The binder covers a surface of helices, strands and a connecting loop on a PepSY domain-containing protein from the Bacillus cereus group, where aromatic and aliphatic side chains lie among charged ones.

Target sequence: MELSKKQLLSRLNKKVNKLFSKKEQEVIQWTDDKEDKVSYSWNFQFEGLNHFLAINKRTGSITHGSYGASK

Starting binder, a nanobody: EVQLVESGGGLVQPGRSLTLSCAASGFTVSKKAMGWYRQAPGKQRELVAAIMGSITDYADSVKGRFTISRDNAKNSIYLQMNSLRPEDTALYYCARIRGLFSEEPNVWGQGTQVTVSS

This is the structural model for those sequences.
Amino acid sequence: MELSKKQLLSRLNKKVNKLFSKKEQEVIQWTDDKEDKVSYSWNFQFEGLNHFLAINKRTGSITHGSYGASK
Amino acid sequence: EVQLVESGGGLVQPGRSLTLSCAASGFTVSKKAMGWYRQAPGKQRELVAAIMGSITDYADSVKGRFTISRDNAKNSIYLQMNSLRPEDTALYYCARIRGLFSEEPNVWGQGTQVTVSS
């Protein structure tokens, strides 16, 4: 059972609102994204770190992490 | 200063096409989620199309007819509007979206009028 694109984006928006305040979201800098058979994923920069978000298209499970200094 | 400047609106007959342009200054469009919104007289402003990295999303009412795109070299986004109908008549706004996904905008352009009439 796969979720619709609209359902996936809604879940991602809710997760981002839990992770970042409105003010923090204004300074997030998008870098790139990709889609594969299983997931959508996004990379962005915030407070000197690289971040990623990925959502599984079938389950709607979201993974968030951060790594390395960005420059 | 952050600015969004729309252009390309006009009066067209039903079934015809228009391309709207939005030039951004003061920030890099590829680093933000961007969208086109529209407001018809007496109605609430609504999302028409959004672009978030390489991912696009559309309102059901325009899906298949409208295409959002981005030209990073020109720091601009576009809305290609095909098969225009009278109900597409509205003031069209370019917007920078707060956050990564279709959410509330935090920067608006002044708008460009699109009128679809016989």

Numbering runs sequentially along each chain, not by an antibody scheme. All structures are computed, and each effect comes from comparing predicted interfaces rather than from measurement.

At the outset, the binder's CDR1 loop hydrogen-bonds to the target backbone at Glu26, Ile28 and Trp30. CDR2 sets Ile55 against target Tyr40 and Trp42, while CDR3 brings Leu100 and Phe101 to largely nonpolar surfaces. Each step makes swaps in the template, the best binder so far, and they carry forward only if the variant improves on it.

Carrying p.Lys31Glu and p.Phe101Ile, the modelled complex appears less stable than the template's. Binder Lys31 originally rests on target Gln29, and Phe101 on target Leu12, Asn13, Val16 and Trp42. The variant cannot be placed reliably, so its contacts are unknown. Isoleucine may fill the ring's space poorly, but the charge reversal could also contribute.

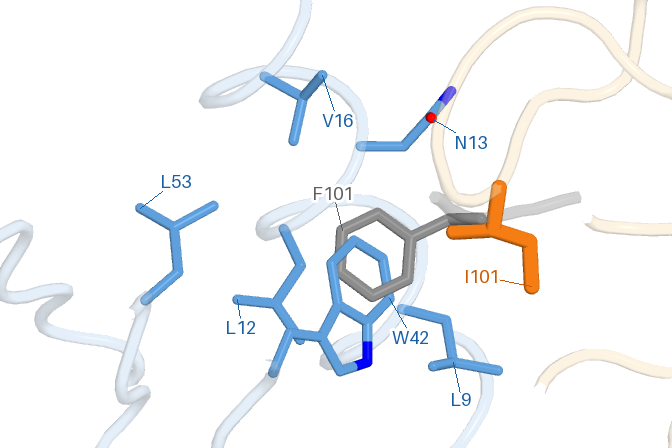
The p.Phe101Ile swap, old side chain gray and new orange, with target residues including Leu12, Val16 and Trp42 in blue. Here and below, any dashes link polar atoms that lie close in one sampled model; a bond that most other predictions lack is treated as absent in the text.

In the second step, p.Ile55Glu with p.Glu104Tyr is predicted to compromise binding severely. In the template, Ile55 lies against target Tyr40 and Trp42, whereas Glu104 only grazes target Lys22. No dependable arrangement emerges for the variant. A plausible cost is stripping water from a carboxylate beside aromatic rings.

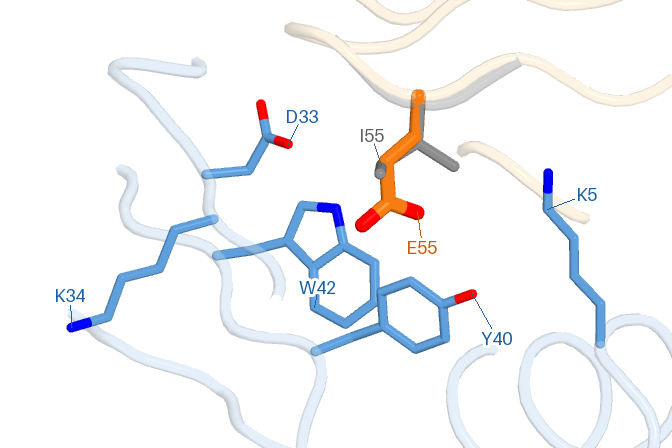
The p.Ile55Glu swap, overlaid on the template's pose, with target Asp33, Tyr40 and Trp42.

The variant with p.Lys31Arg and p.Arg98Asn is expected to bind about as strongly as the template. Binder Arg31 keeps the backbone hydrogen bond to target Trp30 and adds packing against it. Binder Asn98 gives up a salt bridge to target Glu26 but bonds to the backbone there and at Lys22, perhaps an even exchange.

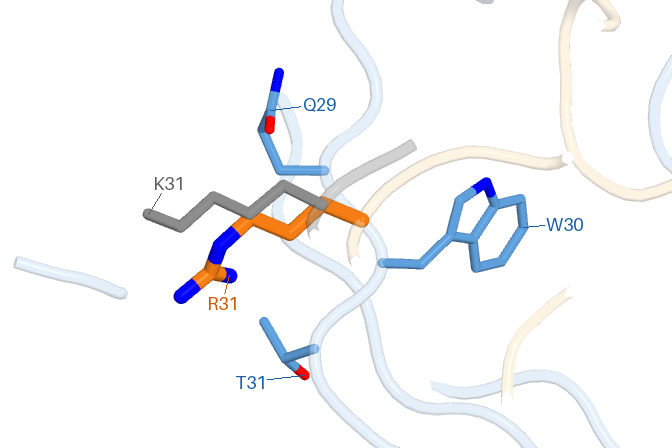
The p.Lys31Arg swap with target Gln29, Trp30 and Thr31.

Next comes the binder carrying p.Lys32His and p.Gly53Trp, which roughly matches the template in predicted binding. Its His32 loses lysine's hydrogen bonds to the target backbone at Glu26 and Ile28, while its Trp53 spreads over target Thr31, Asp32 and Asp33. The added packing may offset the lost bonds.

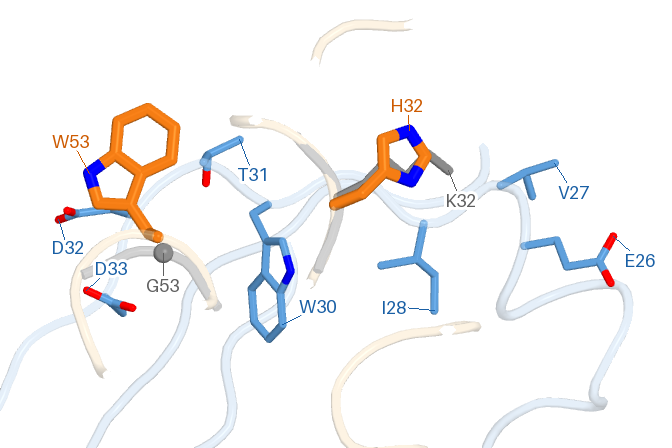
The p.Gly53Trp and p.Lys32His swaps with target Glu26, Ile28, Trp30 and Asp33.

For p.Asp57Glu with p.Ser102Asn, little effect on affinity is expected. The binder's longer Glu57 keeps contact with target Leu9 and reaches Lys6. Binder Asn102 makes a backbone hydrogen bond with target Asn13, which serine merely brushed. Such polar additions may gain little over contact with water.

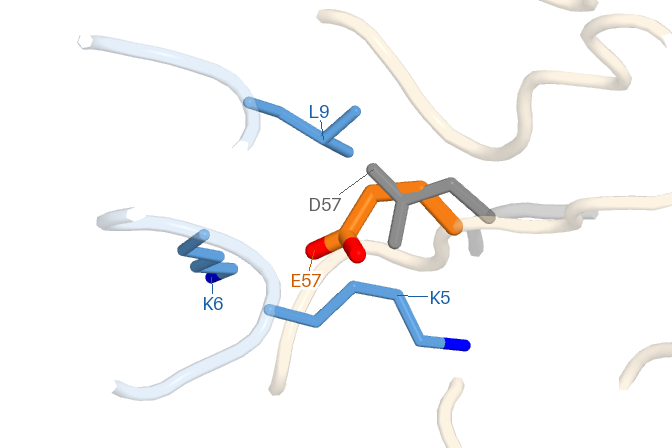
The p.Asp57Glu swap with target Lys5, Lys6 and Leu9.

With p.Lys31Trp and p.Ser102Asn, the computed complex looks less stable than the template's. Its geometry is too uncertain to show whether binder position 31 still meets target Gln29 and Trp30. Since binder Asn102 was tolerated in the previous step, suspicion falls on the bulky indole, though neither swap is tested alone.

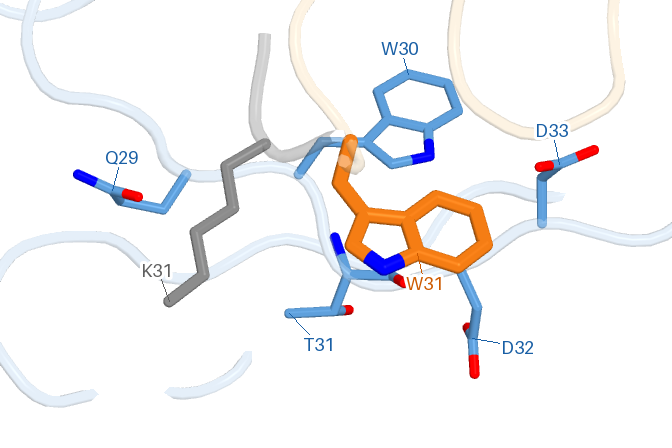
The p.Lys31Trp swap, overlaid on the template's pose, with target Gln29 through Asp33.

In the seventh step, p.Lys31Thr with p.Asn106Asp appears neutral for predicted binding. Like lysine, binder Thr31 rests on target Gln29 and pairs its backbone with that of Trp30, suggesting that these contacts need no positive charge. Binder Asp106 brings a negative charge near target Glu26 without an evident net penalty.

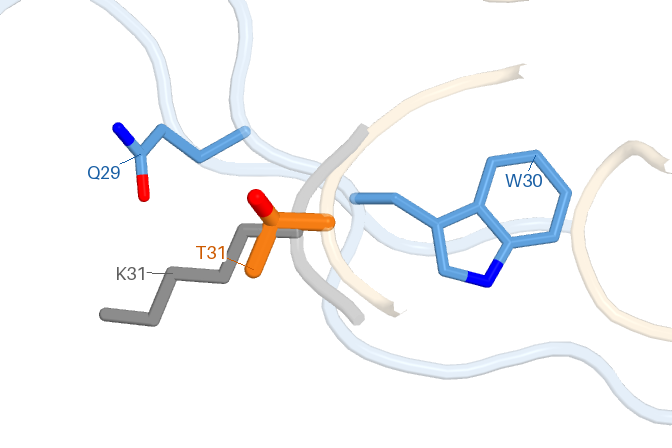
The p.Lys31Thr swap with target Gln29 and Trp30.

The p.Ala33Gly and p.Ile97Pro variant is predicted to bind more strongly, and becomes the template. Neither original residue touches the target steadily, and afterward only Gly33 skims target Trp30. Elsewhere, binder Lys32, Ser54 and Ile55 gain contacts with target Gln25, Tyr40 and Leu9, respectively, while binder Leu100 leaves target Trp30 and Phe44. The benefit may be indirect, with a missing methyl group and a proline-restrained backbone resettling the loops.

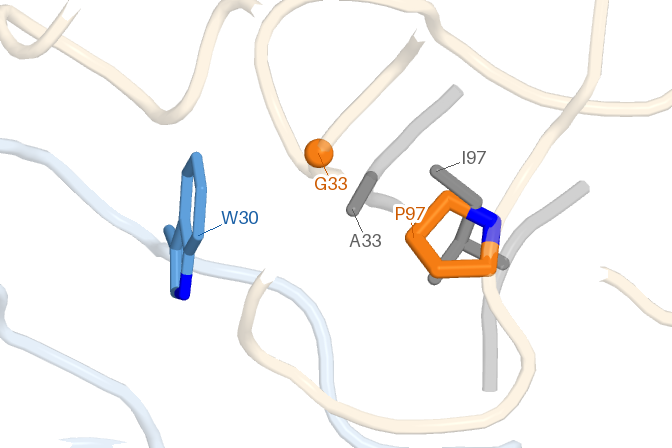
The p.Ala33Gly and p.Ile97Pro swaps with target Trp30.

The binder carrying p.Tyr58Leu and p.Phe101Glu falls far short of this template in predicted binding. Beforehand, its Tyr58 makes a backbone hydrogen bond with target Lys6, and its Phe101 nestles among target Leu12, Val16, Trp30, Trp42 and Leu53. The variant finds no convincing placement. A carboxylate probably suits that oily pocket badly, though losing tyrosine may also matter.

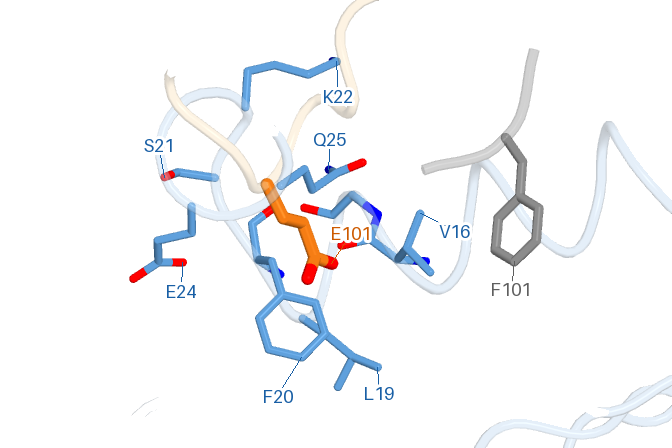
The p.Phe101Glu swap, overlaid on the template's pose, with target Val16, Phe20, Lys22 and Gln25.

The expected effect of p.Ser54Met with p.Phe101Gln on affinity is strongly detrimental. The new contacts cannot be assigned, but methionine lacks the hydroxyl that binder Ser54 offers target Asp33. Glutamine, although uncharged, presents a polar amide to the pocket that held phenylalanine. Either mismatch could account for the loss.

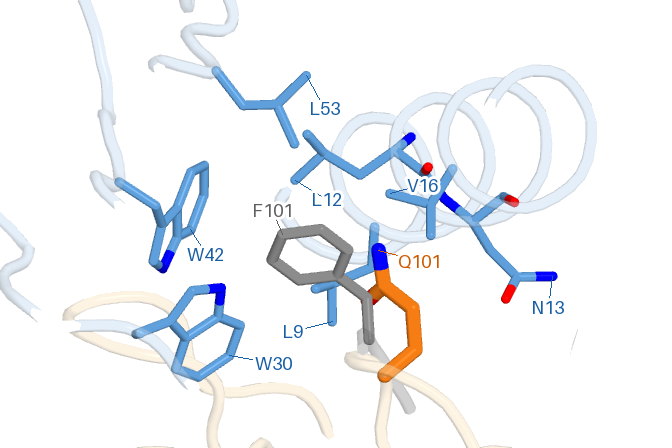
The p.Phe101Gln swap with target Leu12, Val16, Trp30, Trp42 and Leu53.

Carrying p.Gly53Ala and p.Ala59Tyr, the modelled complex appears far less stable than the template's. Binder Ala53 makes fuller contact with target Trp30 and Asp33 than glycine did. Binder Tyr59 loses alanine's faint touch on target Lys6, and binder Asp57 loses its salt bridge to that lysine. This may contribute, but the contacts hardly explain so large a decline.

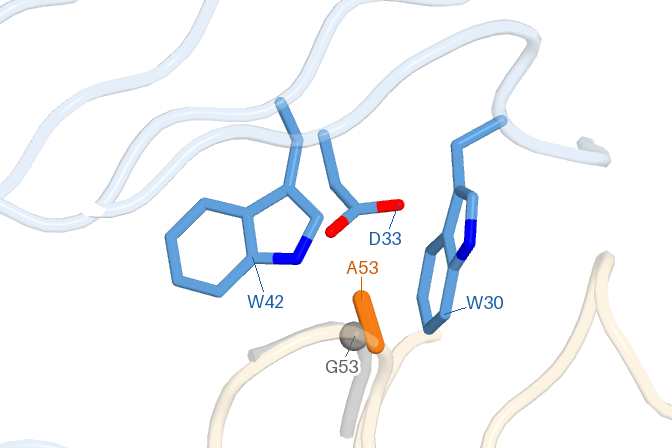
The p.Gly53Ala swap with target Trp30, Asp33 and Trp42.

In the twelfth step, p.Glu103Arg with p.Asn106Asp is predicted to boost binding, and both swaps join the template. Local contacts do not explain why. Binder Glu103 had a hydrogen bond to target Asn17 and a salt bridge to Lys22, whereas Arg103 sits near the similarly charged target Lys6, and binder Asp106 makes no lasting contact. The gain may lie elsewhere in CDR3, where Leu100 regains target Trp30 and Phe101 regains target Asn13.

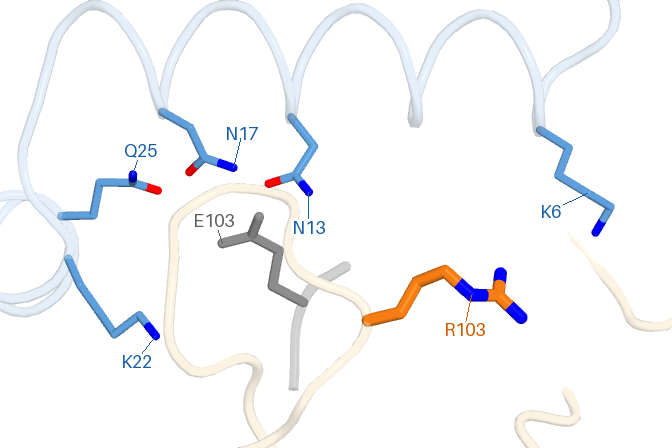
The p.Glu103Arg swap with target Lys6, Asn13, Asn17 and Lys22.

The p.Ser54Asn and p.Ile55Trp variant is expected to bind much less strongly than the template. Binder Asn54 adds hydrogen bonds to target Asp33, and Trp55 keeps isoleucine's partners while reaching target Leu8. However, binder Thr56 loses its backbone bond to target Lys5, and Asp57 its packing against target Lys5 and Lys6. The larger residues may lever this stretch of CDR2 off the helix.

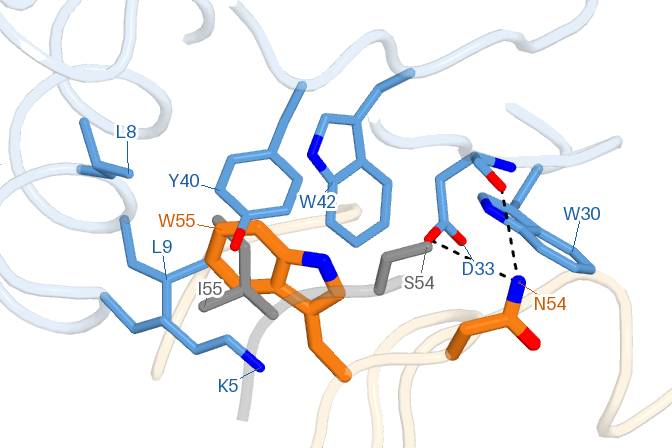
The p.Ile55Trp and p.Ser54Asn swaps with target Lys5, Leu8, Asp33, Tyr40 and Trp42.

Next is the binder carrying p.Met52Asp and p.Phe101Trp, which greatly underperforms the template in computed binding. No trustworthy geometry results. Aspartate puts a charge where binder Met52 lay against target Leu9, and tryptophan may be too large for phenylalanine's pocket. The two effects cannot be separated.

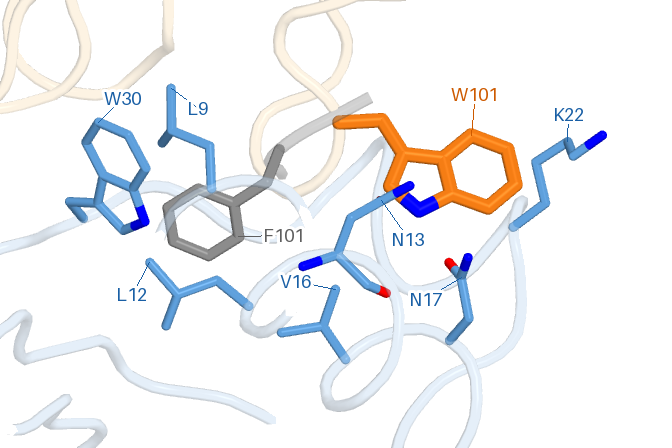
The p.Phe101Trp swap, overlaid on the template's pose, with target Leu12, Asn13, Val16 and Trp30.

For p.Gly33Asn with p.Ser54Val, the predicted effect on affinity is sharply detrimental. Binder Asn33 hydrogen-bonds to target Trp30, which glycine only skimmed. Binder Val54 lies against target Asp33, Lys34, Glu35 and Tyr40, but can bond to Asp33 only through its backbone. The missing hydroxyl, or crowding at binder position 33, may outweigh the added contacts.

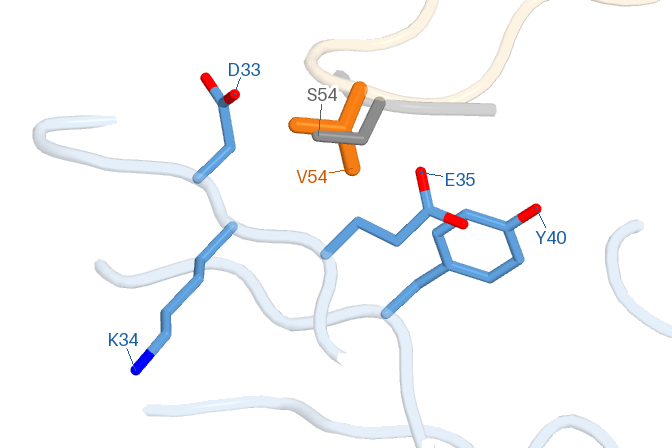
The p.Ser54Val swap with target Asp33, Lys34, Glu35 and Tyr40.

With p.Lys31Asn and p.Arg98Asn, the modelled complex seems less stable than the template's. Binder Asn31 keeps lysine's contacts and adds a hydrogen bond to target Gln29. Binder Asn98 still touches target Lys22 but loses Glu26. It lacks the backbone bonds it made in the third step, which may explain why that earlier pairing was tolerated.

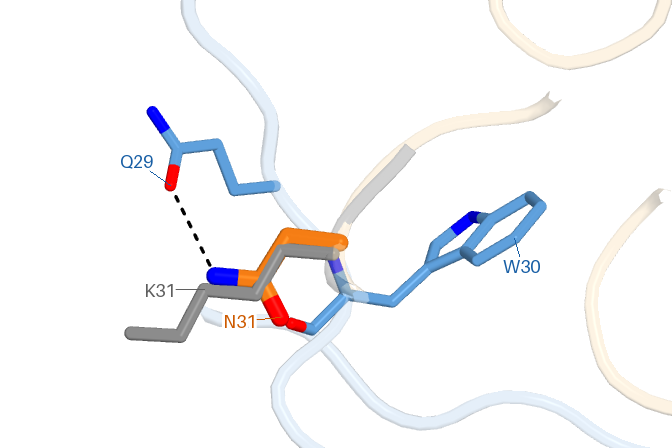
The p.Lys31Asn swap with target Gln29 and Trp30.

The best design overall carries p.Ala33Gly, p.Ile97Pro, p.Glu103Arg and p.Asn106Asp. Its predicted binding is far better than the starting binder's, and its interface is modelled with moderate confidence.

Final sequence: EVQLVESGGGLVQPGRSLTLSCAASGFTVSKKGMGWYRQAPGKQRELVAAIMGSITDYADSVKGRFTISRDNAKNSIYLQMNSLRPEDTALYYCARPRGLFSREPDVWGQGTQVTVSS

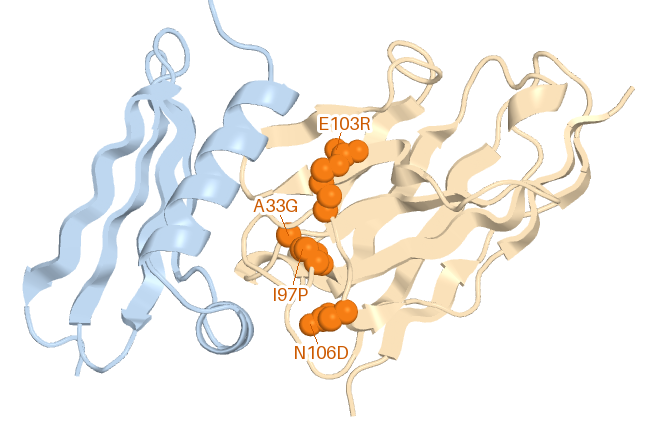
The whole final complex, target pale blue and binder pale orange, with side chains that differ from the start as orange spheres.

For this target, the predictions favor a fitted hydrophobic center bordered by hydrogen bonds, although paired swaps leave each residue's share uncertain. Binder Phe101 occupies the pocket lined by target Leu12, Val16, Trp30, Trp42 and Leu53, supported by the binder's nonpolar Leu100, Ile55 and Met52. Around them, the favored binder keeps a small hydroxyl at position 54 for target Asp33, an acid at 57 for target Lys6, lysine at 32 for the target backbone and arginine at 98 for target Glu26. Binder position 31 bonds through its backbone and appears to accept threonine or arginine.

The predicted gains come with binder Gly33 plus Pro97, and Arg103 plus Asp106, pairs that seem to help their neighbors settle. The predictions argue against replacing binder Phe101, putting charge on the hydrophobic contacts, or enlarging binder positions 54 and 55 at the expense of CDR2's hold on target Lys5 and Lys6.